# A helical minibinder against Brevibacterium MobC

The target is a MobC family plasmid mobilization relaxosome protein from Brevibacterium. Its binding site is a largely helical surface where nonpolar side chains lie among polar and charged ones.

Target sequence: MSERKRQANVTGGRQVRREVTLTPVQDGQLVVAAERAGRTVPAFLVEAGLKAGGYQTETERRENIFALFQLREQLARIGNNVNQMAKLLNAEGEVDTDLRATLAAVREKISAVDEVVTLFAAEAEEA

Starting binder, 64 residues: EFKFNFDLSNFSDDTASLIEALEIIMKELEKLIASGASQKDIDKVFDVLDKVLEAYKELAKKSQ

Co-folded model of the target and the binder:
């Protein structure tokens, strides 16, 4: 006789439920901390505990991936602009090693960002 | 007058610090390229970005 019916925010398999009893002071402090983090109290507790244990939280993983995608898109825009400047100078018969070096560096950084995103996605597939 | 190399050696590897660092770095990079800054100054910003990307790699590894 051990069934629990409460809803949980866990995805990807079997769900485990834990209950925590708080003092009024602890509840007030956690409400403030969770609100500052933009989370509910239960989500905040899970994230803080996993982070303290050296784990990447699901929320952190999502935020980091979004930031890396934004970075990649910004680098792609910069690369296009640099490439257009290099084409204009080349059409005028000029050799522009600085713009070509900058373009190569931008493309290298895009590859580096893709590599980092892959590391974050691989962690999510471990269960 | 690019100053990222003074502060980024102290950036922590938490998510909030890294996202803030990326925002600062990319704003500066776009500004330098738009203003026609020297490749030397642009390279300094790329070096700082490399450090942030290495910190991201370390952050990802902490979950393994």
């Amino acid at each position: 006789m051990s069934e629990r019916k409460r809803q949980a925010n866990v995805t990807g398999g079997r769900q485990v439920r834990r209950e925590v009893t708080l003092t009024p002071v602890q509840d007030g402090q956690l409400v403030v901390a969770a609100e500052r983090a933009g989370r509910t109290v239960p989500a905040f507790l899970v994230e803080a505990g996993l982070k303290a244990g050296g784990y990447q939280t699901e929320t952190e993983r999502r935020e980091n991936i979004f930031a890396l995608f934004q970075l990649r898109e910004q680098l792609a825009r910069i690369g296009n602009n640099v490439n257009q400047m290099a084409k204009l100078l080349n059409a005028e018969g000029e050799v522009d090693t600085d713009l070509r070096a900058t373009l190569a560096a931008v493309r290298e950084k895009i590859s580096a960002v893709d590599e980092v995103v892959t590391l974050f996605a691989a962690e999510a597939e471990e269960a | 007058e690019f100053k990222f190399n003074f502060d980024l050696s102290n950036f922590s590897d938490d998510t909030a610090s890294l996202i803030e660092a990326l925002e600062i770095i990319m704003k500066e990079l776009e500004k330098l390229i738009a203003s026609g800054a020297s490749q030397k100054d642009i390279d300094k910003v790329f070096d700082v970005l490399d450090k942030v990307l290495e910190a991201y790699k370390e952050l990802a590894k902490k979950s393994q």

The binder's first helix runs along target residues N64, L71 and I78, and its second along D98, K109 and F120. Each variant alters the best design so far and is compared with it. All structures and binding effects here are computed, not measured, and may be mistaken.

## The second helix

F46E in the binder likely makes it far poorer than the starting design. F46 lies against the target's A105, V106 and K109, whereas with glutamate no reliable complex emerges. The ring probably provides nonpolar cover that a carboxylate cannot replace, even with a lysine nearby.

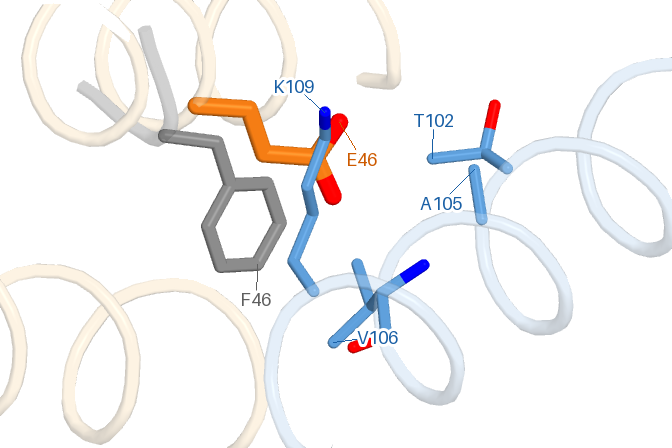
F46E beside target T102, A105, V106 and K109, with the old side chain gray, the new one orange and target residues blue. Each close-up shows one of several predicted models, with close polar atoms joined by dashes; the text goes by what most predictions agree on, which may be fewer bonds.

Given Y56L, the variant is expected to surpass the starting design in binding, and it is carried forward. Tyrosine hydrogen-bonds to target N64 and touches L68, V116 and F120, while leucine keeps only V116 and F120.

The first helix adjusts too. Binder I19 gains target N64 and L68, and binder T15 reaches F120 but loses E60 and its hydrogen bond to N64. Binder L29 leaves target I78. The smaller side chain may let the helices settle more comfortably, outweighing the lost bonds.

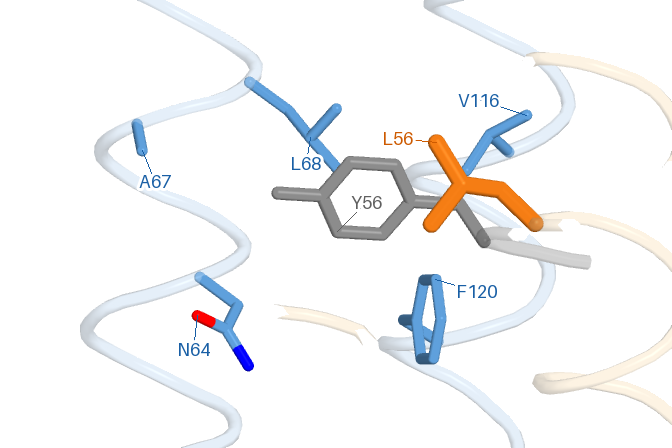
Y56L with target N64, A67, L68, V116 and F120.

In this binder, L49Q reduces predicted binding. Both side chains rest against target K109, so that contact does not explain the loss. A polar amide may be a worse partner for lysine's hydrocarbon stem, or for the binder's own core.

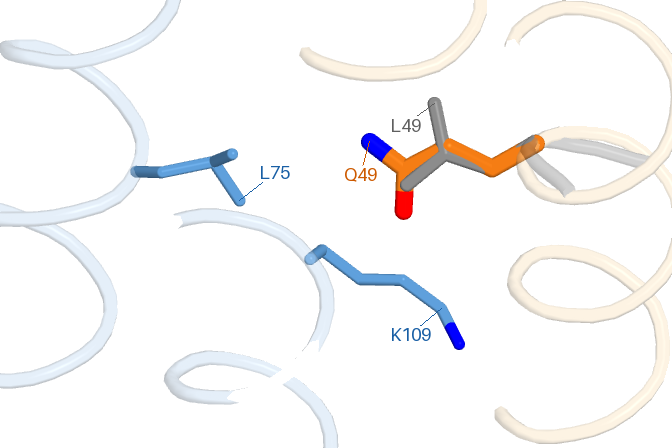
L49Q with target L75 and K109.

L53H leaves the binder much weaker in the prediction. Leucine only grazes the target's K109, A112, V113 and V116, yet histidine yields no dependable binding arrangement. A rigid, polar ring may fit poorly in these mostly aliphatic surroundings.

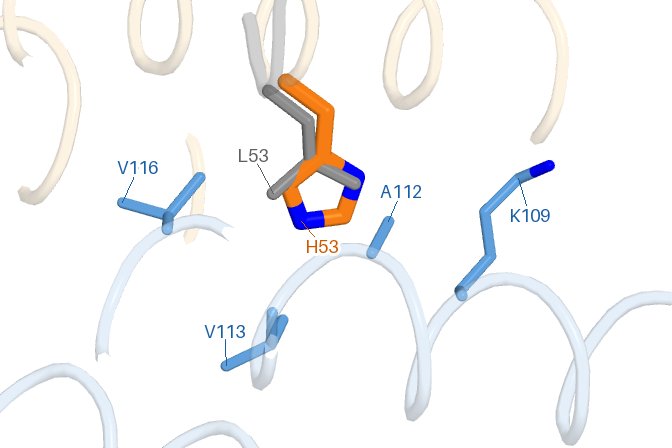
L53H among target K109, A112, V113 and V116.

## Polar side chains and the flanks of the interface

With E23L in the first helix, the binder is likely far poorer than the best design so far. Glutamate lies against target L71, while leucine scarcely reaches it. Adding a hydrophobic residue near another does not ensure that they pack, although this small change in contact hardly explains so large a drop.

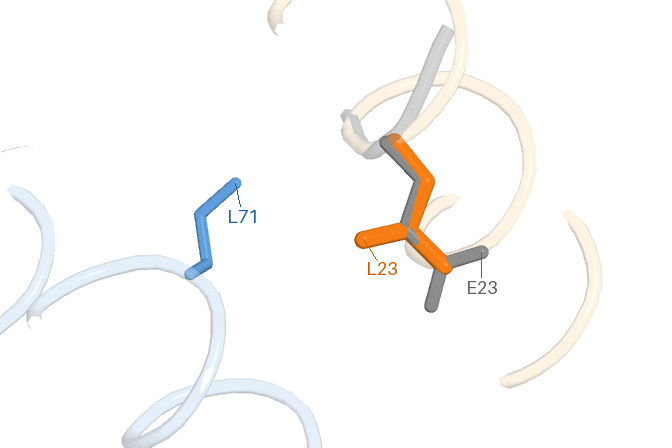
E23L next to target L71.

Given Q39M, the variant is expected to fall short of the best design so far. Glutamine, in the second helix, touches target D98 and hydrogen-bonds to T102. Methionine touches D98, A101 and T102 but forms no such bond, suggesting that the polar partnership is worth more than the wider contact.

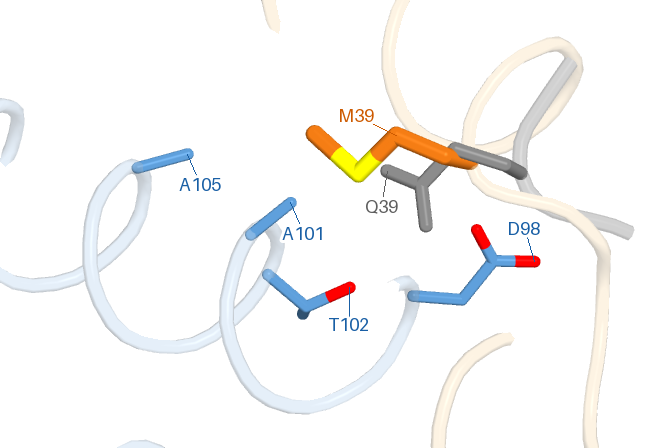
Q39M with target D98, A101, T102 and A105.

L59R does not appreciably alter predicted binding. Binder L59 touches target F120 in the starting design, but has no persistent target contact once position 56 is leucine. Arginine finds none either, which probably explains why the charge is tolerated.

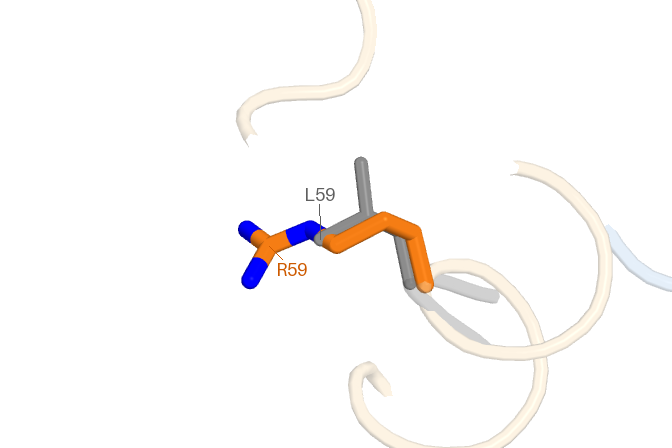
L59R, with no target residue close enough to be drawn.

K27R leaves an about equally good binder in the model. Both side chains merely brush target Q74, and the exchange preserves the positive charge at this edge of the first helix.

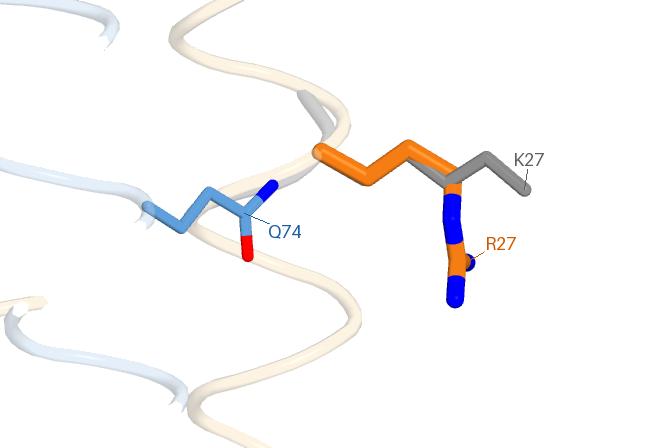
K27R near target Q74.

## The first helix along L71, Q74 and I78

E30L in the binder likely gives far poorer binding than the best design so far. Glutamate and leucine both lie against target I78, so the packing offers no explanation. Target Q74 and N81 are nearby, and their amides may favor a polar neighbor.

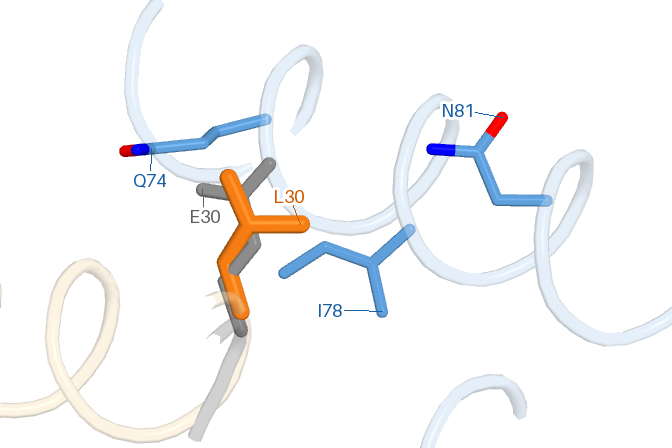
E30L with target Q74, I78 and N81.

Given E30V, the variant is expected to fall far short of the best design so far. Valine also keeps the contact with target I78. Since nonpolar side chains of different size and branching both fare badly, the missing carboxylate is a plausible common cause.

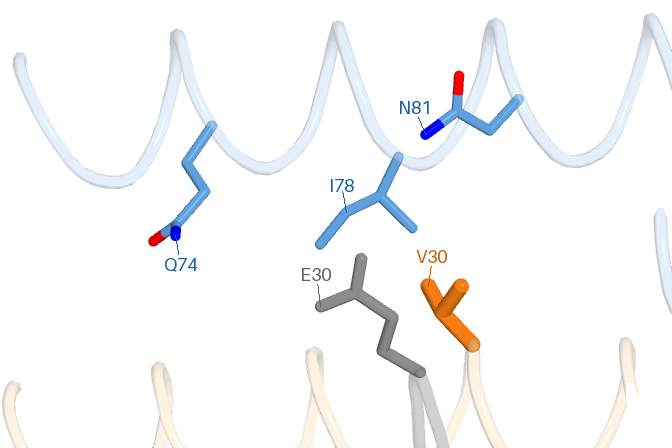
E30V with target Q74, I78 and N81.

M26I boosts predicted binding and joins Y56L in the best design so far. Methionine meets target L71 and L75, and isoleucine keeps both while adding Q74. Its branched, less flexible side chain may fit this patch more snugly and give up less freedom on binding.

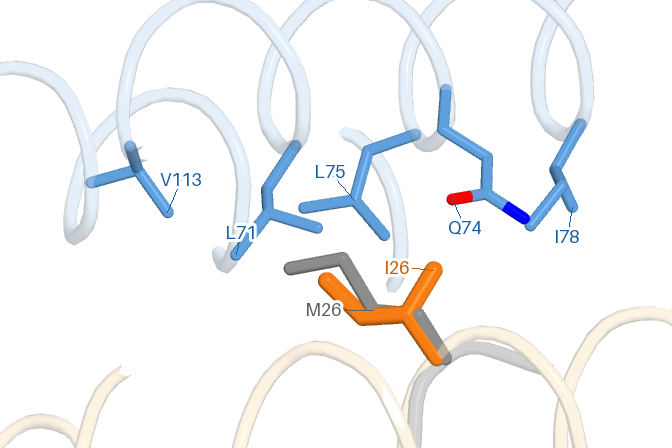
M26I among target L71, Q74, L75, I78 and V113.

## The target's V113 and M85 regions

L53H, now on the Y56L/M26I background, leaves a weaker predicted binder. Here leucine sits against target V113, while histidine meets A112 instead. Binder D50 also loses its packing against target K109, and binder K57 its packing against E115 and V116. The penalty is milder than before, but both results suggest that histidine disturbs the seating of the second helix.

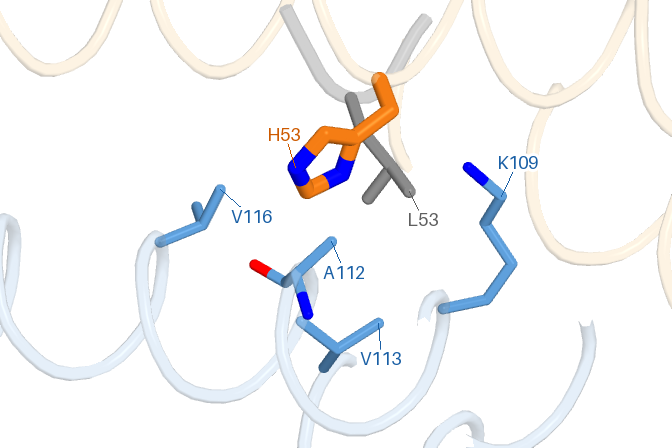
L53H on the Y56L/M26I background, with target K109, A112, V113 and V116.

With A34N, the binder is likely on par with the best design so far. Alanine, late in the first helix, makes no lasting target contact, and asparagine only skims target M85, apparently too lightly to matter.

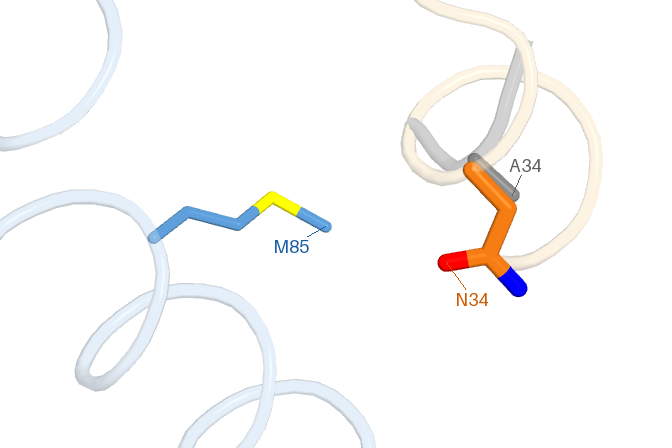
A34N near target M85.

## Around the target's F120 and K109

Given L56V, the variant is expected to roughly equal the best design so far. On this background leucine contacts target V116, whereas valine contacts F120. Binder L53 loses target V113, and binder Q64 gains a hydrogen bond to the backbone of target L119. These changes may offset each other, and either aliphatic residue seems to suit the position. Leucine stays.

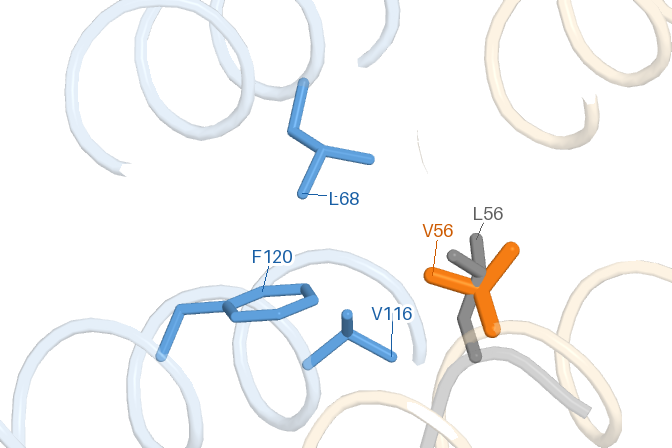
L56V with target L68, V116 and F120.

In this binder, T15E makes little difference to predicted binding. Threonine, early in the first helix, touches target N64 and F120. Glutamate keeps F120 and exchanges N64 for a hydrogen bond to Q56, in a target loop. A bond at this edge may be worth little more than the bonds to water it replaces.

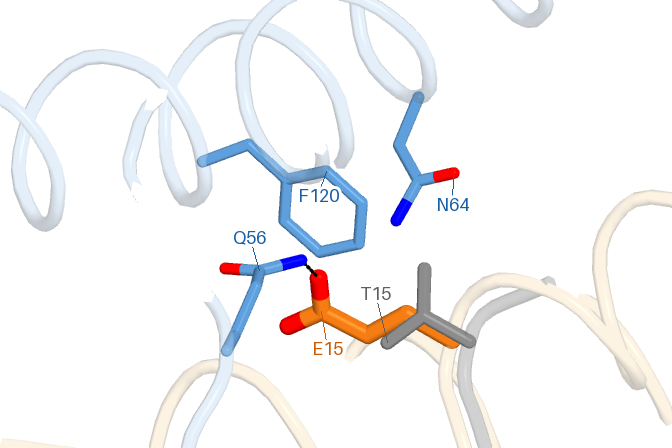
T15E with target Q56, N64 and F120.

D50E leaves the binder about equally good by prediction. Aspartate both packs against target K109 and forms a salt bridge with it. The longer glutamate keeps only the salt bridge, suggesting that charge matters more here than length.

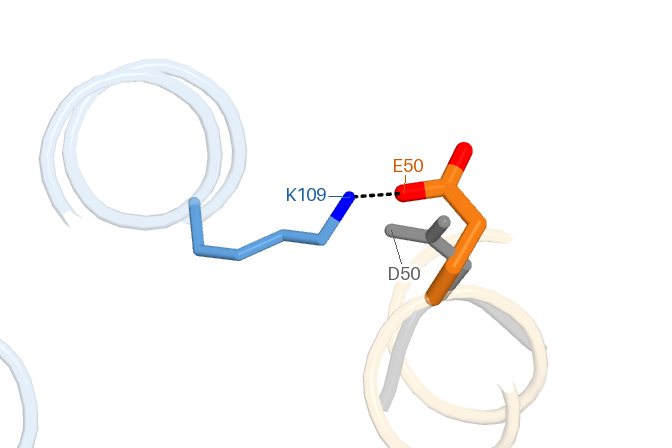
D50E facing target K109.

With Q64L at its C-terminus, the binder is likely on par with the best design so far. Glutamine lightly touches target Y55 and E123, while leucine settles against A122 and E123. Packing at a probably mobile chain end seems to add little.

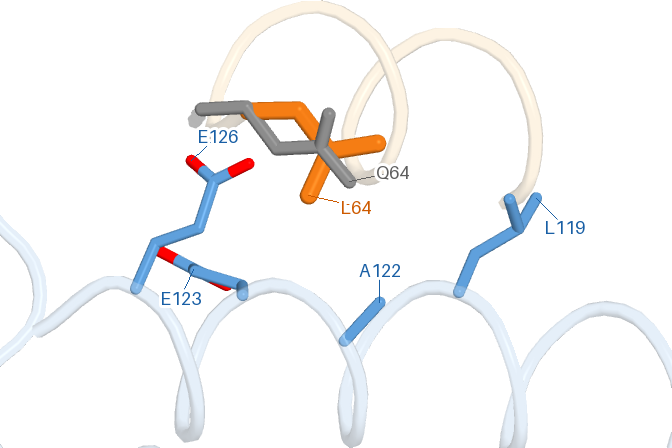
Q64L near target L119, A122, E123 and E126.

## The complete interface

The best design overall is Y56L/M26I. It has a confidently modelled interface and is predicted to bind better than the starting design.

Final binder: EFKFNFDLSNFSDDTASLIEALEIIIKELEKLIASGASQKDIDKVFDVLDKVLEALKELAKKSQ

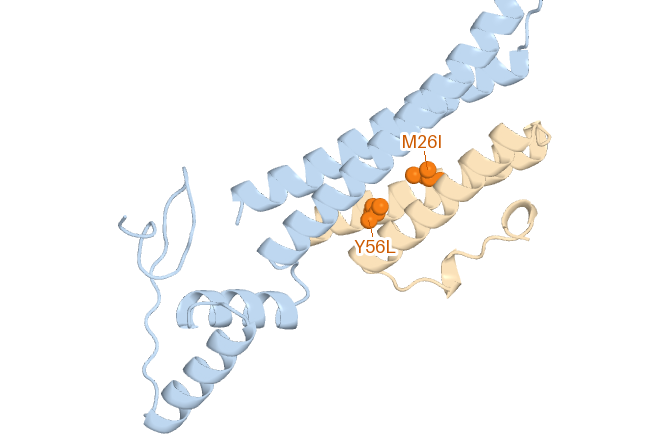
The final complex, with the target pale blue, the binder pale orange and the side chains that differ from the start shown as orange spheres.

The predictions favor a nonpolar center with carefully fitted side chains. Binder F46 covers the target's T102, A105, V106 and K109, with binder L49 and L53 continuing along K109 and V113. Glutamate at 46, glutamine at 49 and histidine at 53 are best avoided. At binder position 26, isoleucine is preferred to methionine against target L71, Q74 and L75. At 56, near target V116 and F120, leucine is preferred to tyrosine, and valine serves about as well.

The predictions also favor keeping particular polar residues around this center. Binder E23 lies on target L71, binder Q39 hydrogen-bonds to T102, and binder E30 rests on I78 and, in the final model, hydrogen-bonds to Q74. Every nonpolar replacement tried at these positions lowers predicted binding. Either acid at binder position 50 can pair with target K109, and positions 15, 27, 34, 59 and 64 tolerate the changes tried without gain. On this evidence, the target favors well-shaped hydrophobic side chains at the center and polar partners along the flanks.